The target is a restriction endonuclease, with this sequence: MAAFTDAVHDALADALAERLPGFDWTTEERVRRTPVDVAGETADRRVFVEVEMRRADPANNPVKLARYADAGDFDRPVFLVQAFSDYYALDTGGVSSKRANAEFVGALADDHVPGFAYRALDLPLAPPKHGEYAEEWRPAVDALADELVELV

The starting design is a 70-residue minibinder: NSSSSAELFRAFLKMFEEIDEEAEEEGSEEEASKAMQALIKRVRKVFKDHSGGGSSSEEEEELEEEEEDQ

The site is a mostly helical face of the target, where Val63, Phe104, Val105, Leu108 and Ala109 offer nonpolar surface among the polar Asn60, Arg67, Asp70, Asn101 and His112. The binder meets it with two helices, which are followed by a long loop ending in an acidic tail. From the first helix, Phe9, Leu13 and Phe16 pack against the target, while Arg10, Asp20 and Glu24 form salt bridges. Met36, Ile40, Val43 and Arg44 contribute from the second helix, and Phe47 from just beyond it.

All structures and outcomes here come from structure prediction, and none has been tested by experiment. Each mutant is built on, and compared with, the best design so far, called the parent.

Ala6Thr is predicted to tighten the binder's hold on the target. In the first helix, Ala6 only grazes target His112, whereas threonine packs against the ring and hydrogen-bonds to it. A small side chain with both a methyl and a hydroxyl seems well suited to this partly polar neighbor. The pose shifts and binder Phe47 loses touch with target Phe104, but the mutant becomes the parent.

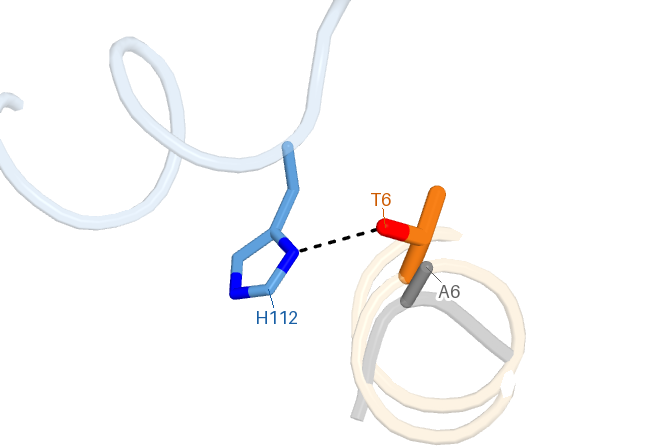
Ala6Thr beside target His112, with the old side chain in gray, the new one in orange and target residues in blue. These views use one predicted model apiece and draw its polar contacts as dashes; the discussion ignores those that don't recur across predictions.

When Ser5Leu + Leu13Arg + Glu64Met + Glu65Pro is applied, predicted binding weakens sharply, and the model cannot place the binder reliably. In the parent, Ser5 just brushes target His112 and the two tail glutamates have no lasting contacts, but Leu13 lies against target Asp70. Putting a long cation there, close to target Arg67, is the likeliest culprit, though four simultaneous swaps leave that unproven.

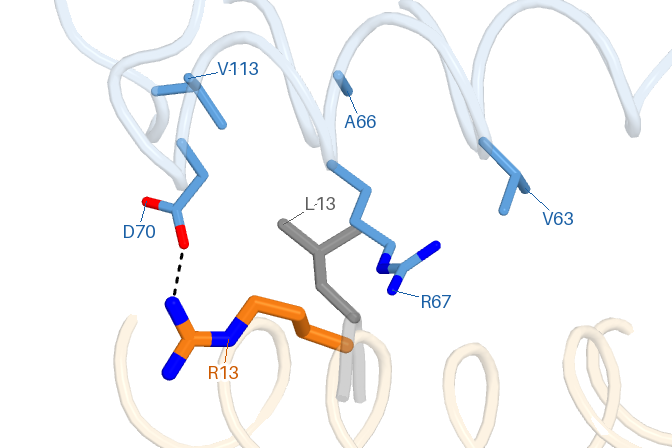
Leu13Arg among target Val63, Ala66, Arg67, Asp70 and Val113.

Glu64Ser + Glu67Asp + Glu68Tyr leaves predicted binding flat. Position 64 stays free, and residue 67 gives up packing on target Tyr87 for a faint touch on Lys129 and His130. In a shifted pose, the new Tyr68 lies against target Arg54, Tyr87, Pro127 and Lys129, and other tail residues find partners too. These additions bring no gain, perhaps because a flexible tail pays in entropy for settling down. The parent stays.

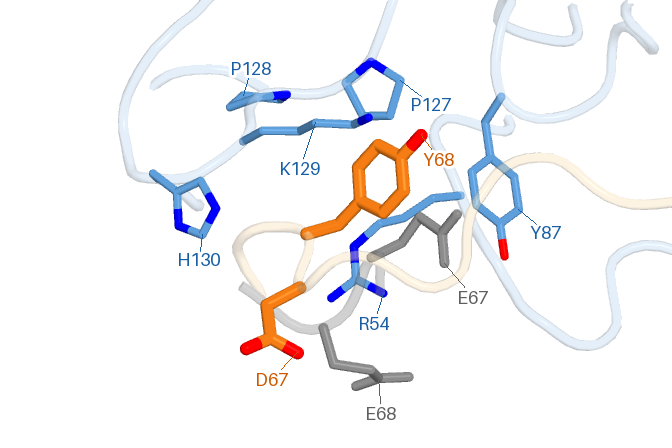
Glu68Tyr and Glu67Asp near target Arg54, Tyr87, Pro127, Lys129 and His130, with the old binder laid onto the new pose.

The Leu13Ile + Glu24Ser + Ile40Leu + Glu64Lys mutant should bind less tightly than the parent, and it yields no trustworthy pose. Three swaps disturb existing contacts: Leu13 on target Asp70, the Glu24 salt bridge to target Arg33, and Ile40 on target Asn101 and Val105. Leucine and isoleucine branch at different carbons, so exchanging them can spoil a fit, but no single swap can be blamed.

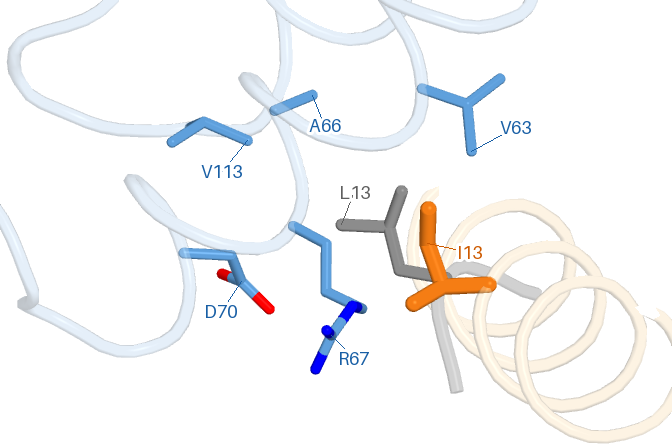
Leu13Ile with target Val63, Ala66, Arg67, Asp70 and Val113.

With Ser5Lys + Ser33Arg + Val43Leu, predicted affinity increases. Lys5 skims target His112 just as serine did. In the second helix, binder Arg33 turns a marginal contact with target Asp57 into a salt bridge, and the longer Leu43 reaches target Leu108 as well as Phe104. Binder Leu13 also gains packing on target Val63 and Arg67. Either charge pairing or fuller nonpolar packing could explain the gain, and all three swaps carry forward.

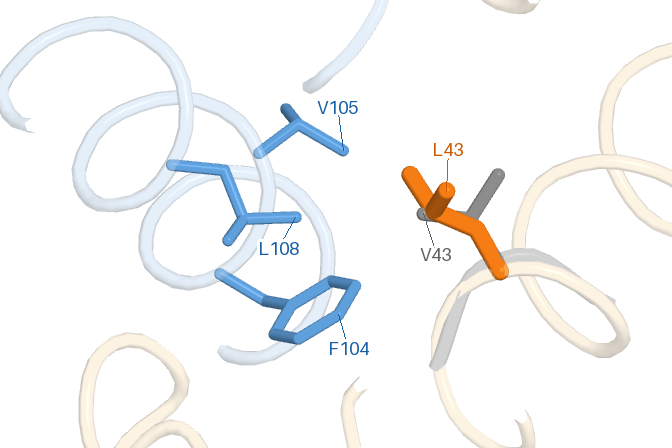
Val43Leu next to target Phe104, Val105 and Leu108.

The modelled interface after Lys14Glu + Glu60Phe + Gln70Ile is plausibly as stable as before. Binder Lys14 sits near the like charge of target Arg67. Glutamate removes that repulsion, but it only packs there and forms no salt bridge. Both tail positions remain unengaged. Binder Phe47 picks up target His112 while Phe16 loses target Asn60, so small changes may cancel. The parent is unchanged.

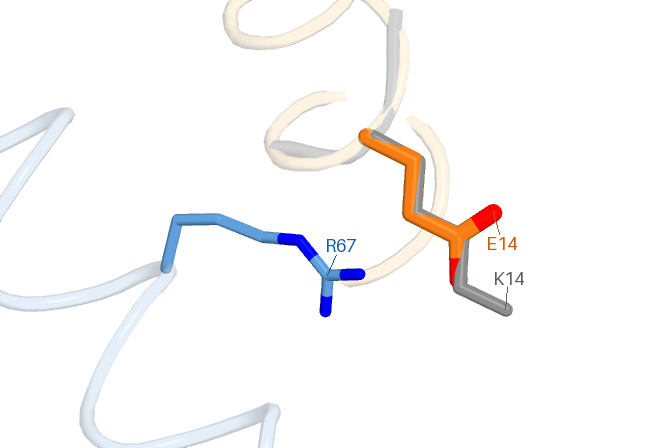
Lys14Glu beside target Arg67.

Leu13Ile + Glu24Lys + Phe47Tyr + Glu60Ile loosens the predicted hold. Leu13 spans target Val63, Ala66 and Arg67, but isoleucine keeps only Arg67. Reversing the charge at position 24 breaks the salt bridge to target Arg33, and in the shifted pose binder Glu17 loses its bridge to target Arg32. Tyr47 stays on target Leu108 and adds a hydrogen bond to His112, apparently too little to compensate, while position 60 remains free. Both Leu13Ile mutants also change Glu24, so those effects cannot be separated.

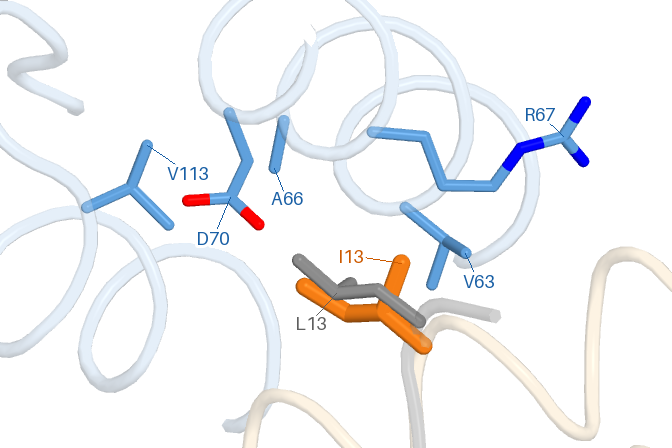
Leu13Ile facing target Val63, Ala66, Arg67, Asp70 and Val113.

When Phe9Asp + Glu65Asp is applied, the computed interaction weakens greatly and no dependable pose emerges. Glu65 hardly meets target Tyr87, whereas Phe9 nestles among target Leu108, Ala109, His112 and Val113. Aspartate is too short to fill that space and brings a charge to a largely nonpolar patch, making it the more probable cause.

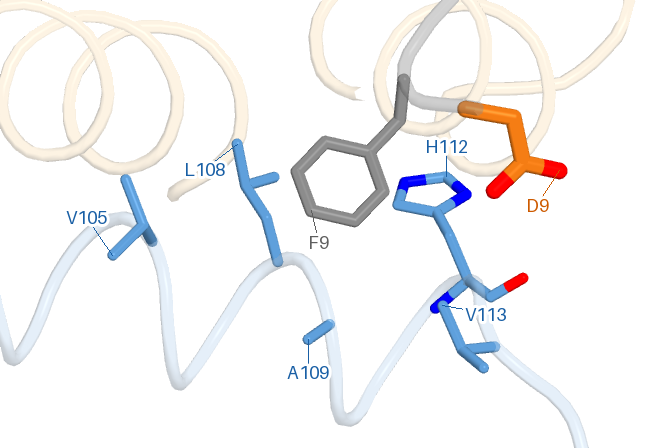
Phe9Asp near target Val105, Leu108, Ala109, His112 and Val113, with the mutant laid onto the parent's pose.

Phe9Trp + Phe47Met + Glu61Asp sends predicted binding far down, with the binder's placement uncertain. Glu61 has no regular partner, but both phenylalanines rest on target Leu108. Tryptophan may be too bulky for the space at position 9, and methionine may cover the surface less well than a flat ring. Either or both could be responsible.

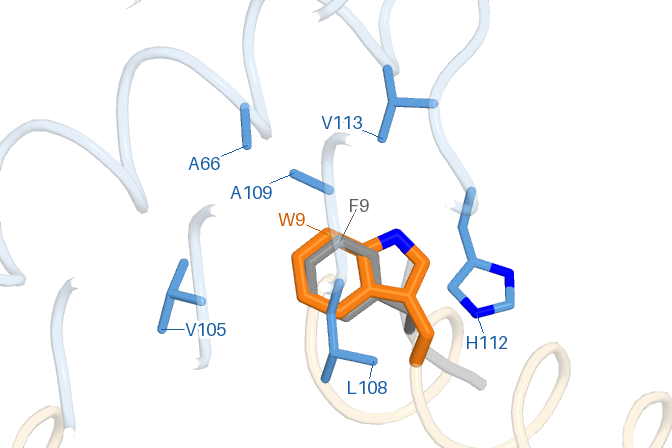
Phe9Trp among target Ala66, Val105, Leu108, Ala109, His112 and Val113.

The Leu13Pro + Arg33Tyr + His50Arg mutant should bind far less tightly than the parent, and the model settles on no convincing arrangement. Proline lacks a backbone NH and probably distorts the first helix just where Leu13 meets target Val63, Ala66 and Arg67. Tyrosine also cannot replace binder Arg33 in a salt bridge with target Asp57. His50 has no persistent contact to lose at this stage.

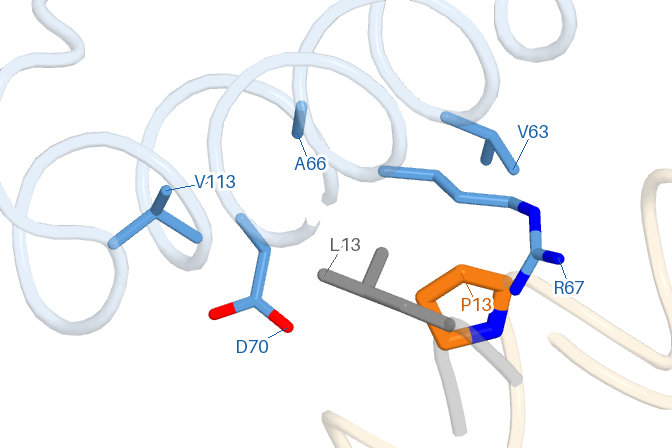
Leu13Pro with target Val63, Ala66, Arg67, Asp70 and Val113.

With Phe16Trp + Gly53Lys, affinity is expected to increase. Phe16 packs on target Asn60 and Val63. Tryptophan keeps both, extends to Ala59 and hydrogen-bonds to Asn60, as its ring NH allows and phenylalanine cannot. Binder Phe47 also gains target His112. Loop position 53 makes no stable contact as either residue, so the contacts point to Trp16, although the swaps arrive together. This mutant is the new parent.

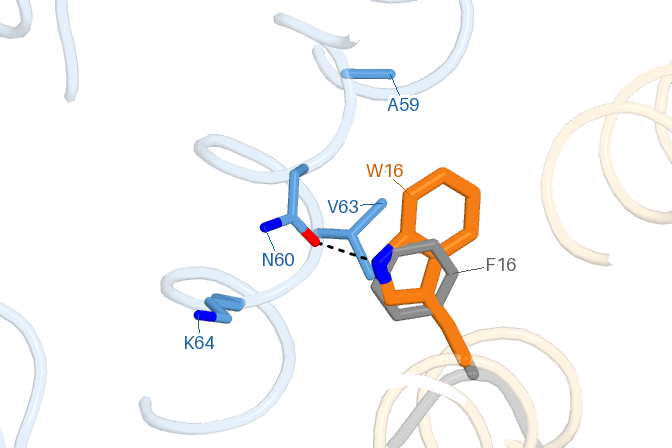
Phe16Trp against target Ala59, Asn60, Val63 and Lys64.

After Glu67Lys, the predicted interface is about as stable as before. This tail residue only brushes target Tyr87 with either charge, which suggests that it has no electrostatic partner that matters. The parent is retained.

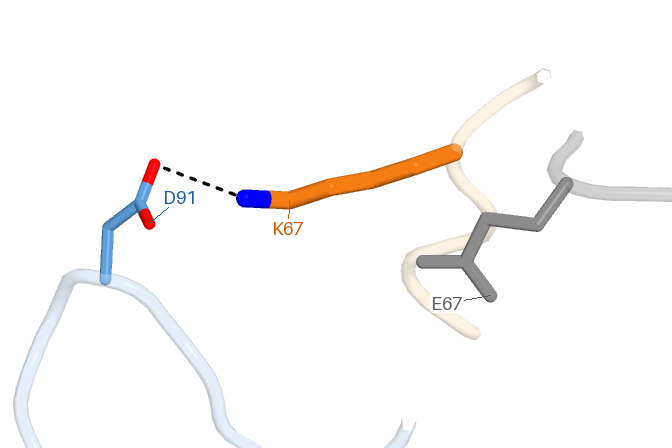
Glu67Lys near target Asp91, with the old binder laid onto the new pose.

Thr6Leu + Glu17Tyr + Glu67Phe leaves the modelled hold much looser. Leu6 still packs on target His112 but cannot hydrogen-bond to it. Tyr17 leans on target Arg67 without glutamate's salt bridges to Arg32 and Arg67, and Phe67 loses the tail's faint touch on target Tyr87. The pose shifts, with binder Phe9 leaving target His112 and His50 meeting target Ala107. Stripping polar bonds from two points on one helix may explain the drop, but their shares are unknown.

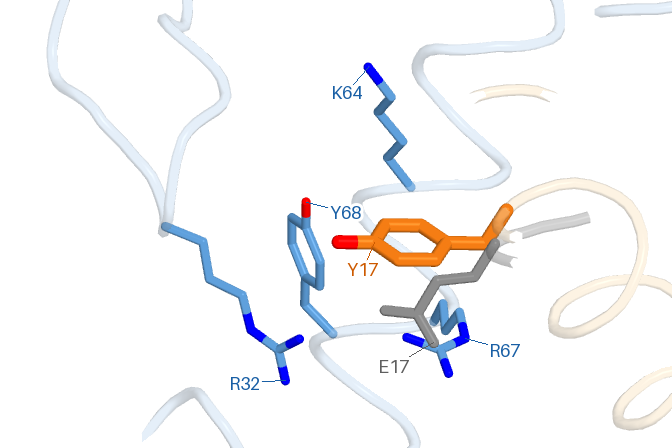
Glu17Tyr near target Arg32, Lys64, Arg67 and Tyr68.

When Arg10Met is applied, predicted binding weakens. Methionine still packs on target Asp70 and also reaches Val113, but it cannot form arginine's salt bridge to Asp70. As the pose moves, binder Phe9 loses target His112, Phe12 loses target Val63, and Glu17 loses its bridge to target Arg32. This lone swap suggests that the charge pair helps hold the whole first helix in register.

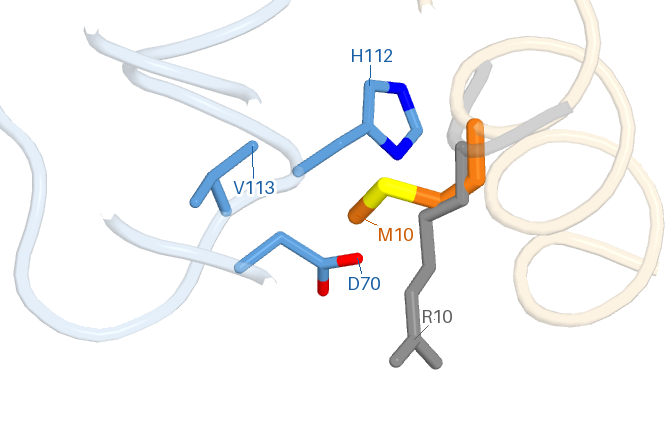
Arg10Met with target Asp70, His112 and Val113.

Phe9Trp + Phe47His puts computed binding far below the parent's and gives no reliable pose. By now Phe9 touches target Val105, Leu108, Ala109, His112 and Val113, and Phe47 covers target Phe104, Leu108 and His112. Tryptophan may crowd the first spot, while histidine is smaller and more polar than the ring it replaces. Both Phe9Trp mutants also alter Phe47, so tryptophan is never tested alone.

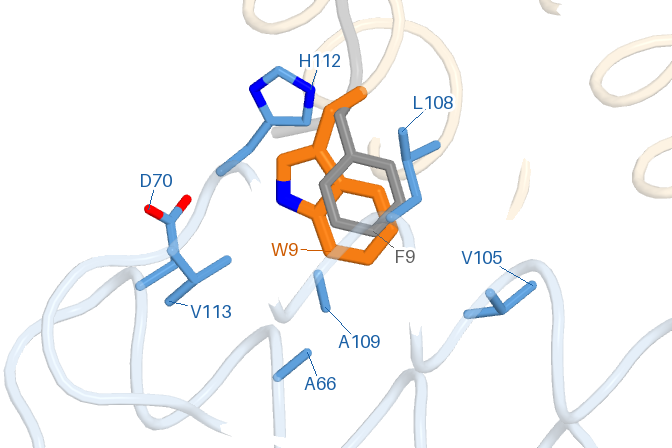
Phe9Trp surrounded by target Ala66, Asp70, Val105, Leu108, Ala109, His112 and Val113.

The Lys53Gly + Gln70Asp mutant should bind about as well as the parent. Neither binder position holds onto the target before or after. Restoring Gly53 at no apparent cost supports the inference that Trp16 supplied the earlier gain. The parent, with Lys53, stays.

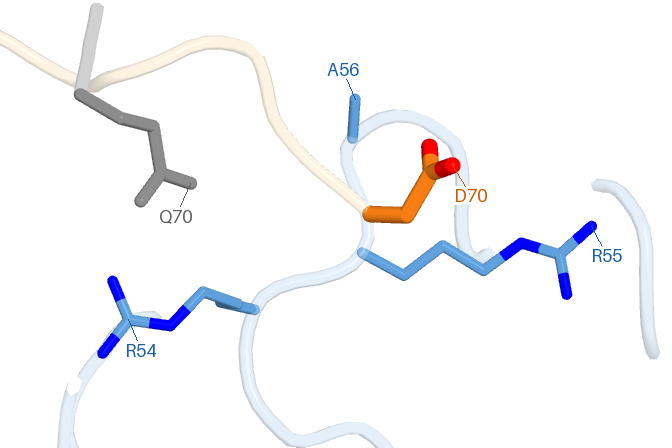
Binder Gln70Asp near target Arg54, Arg55 and Ala56, with the old binder laid onto the new pose.

With Leu63Thr, predicted affinity stays put. Neither side chain at this tail position makes a lasting contact, so trading a nonpolar residue for a polar one probably changes little at the interface. The swap is not kept.

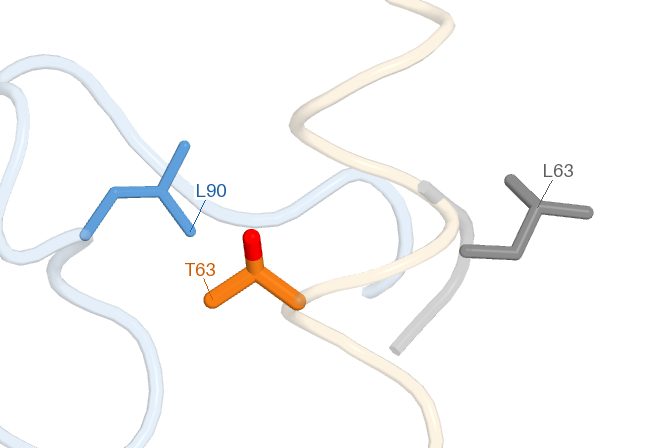
Leu63Thr near target Leu90, with the old binder laid onto the new pose.

The modelled interface after Ser2His + Glu17His + Gln37Leu + Glu66Thr is plausibly more stable. His17 gives up glutamate's salt bridges to target Arg32 and Arg67, but still packs on Arg67 and hydrogen-bonds to it. His2 grazes target His112 as serine did, Leu37 newly brushes target Asn101, and position 66 remains free. Binder Lys14 no longer packs on target Arg67. These contacts do not clearly explain the gain, though the Glu17 bridges appear dispensable. All four swaps carry forward.

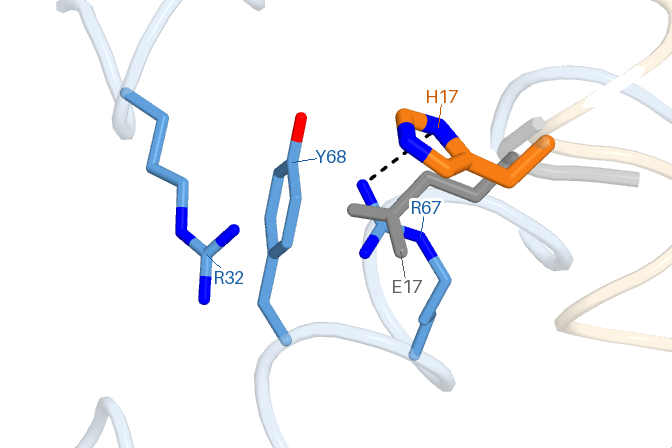
Glu17His beside target Arg32, Arg67 and Tyr68.

Met36Lys makes the predicted hold tighter. Met36, in the second helix, packs on target Val63 in the starting design but has no steady partner in this parent. In a shifted pose, lysine hydrogen-bonds to target Asn60, which also engages binder Trp16. A long side chain with a donor at its tip seems to let both helices grip the same residue. The swap is kept.

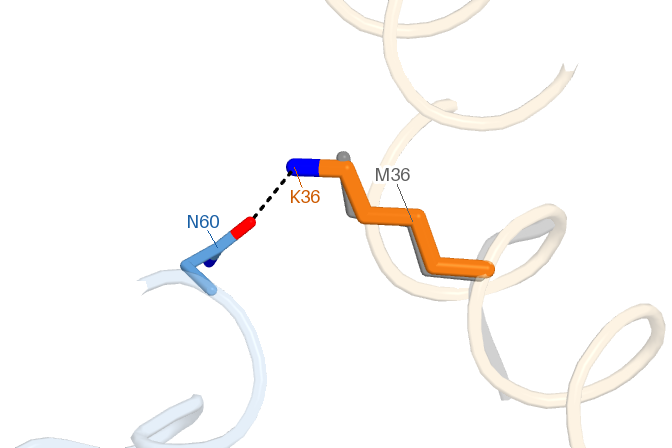
Met36Lys next to target Asn60.

That mutant is the best design overall. It has a confidently modelled interface and is predicted to bind far better than the starting design: NHSSKTELFRAFLKMWHEIDEEAEEEGSEEEARKAKLALIKRLRKVFKDHSGKGSSSEEEEELEETEEDQ

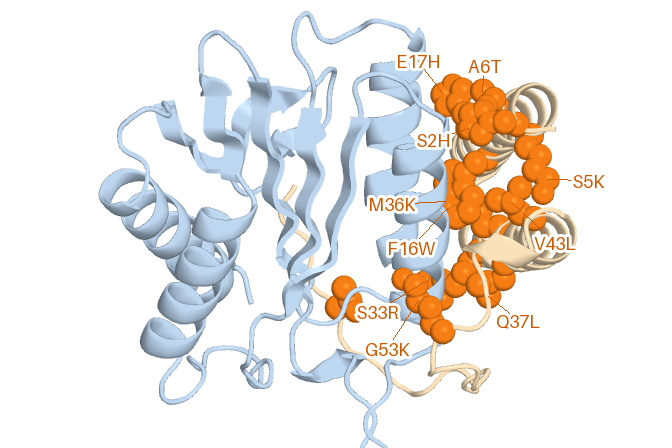
The final complex, with the target in pale blue, the binder in pale orange and side chains that differ from the start as orange spheres.

For this target, the predictions favor a nonpolar center ringed by well-matched polar contacts. On the binder's first helix, Phe9 fills the patch around target Leu108, Ala109 and Val113, Phe12 rests on target Val63 and Val105, and Leu13 spans target Val63, Ala66 and Arg67. From the other side, Ile40, Leu43, Phe47 and His50 together cover target Phe104, Val105 and Leu108.

At the rim, the best-supported choices, each tested alone, are a small hydrogen-bonding threonine at binder position 6 for target His112, arginine at 10 for target Asp70, and a long donor, lysine, at 36 for target Asn60. Tryptophan at 16 offers that asparagine both packing and a hydrogen bond. His17 bonds to target Arg67 and Arg44 to target Ala100 and Asn101, though neither is tested in isolation. The earlier salt bridges from binder positions 20, 24 and 33 are not among the final contacts.

The predictions argue against removing the charge at position 10. They also disfavor charge or extra bulk at 9, charge, proline or beta-branching at 13, and replacing Phe47, although those warnings all come from mutants with several swaps. Changes confined to the loop and tail beyond position 50 leave predicted binding about the same, so effort is best spent where the two helices meet the target.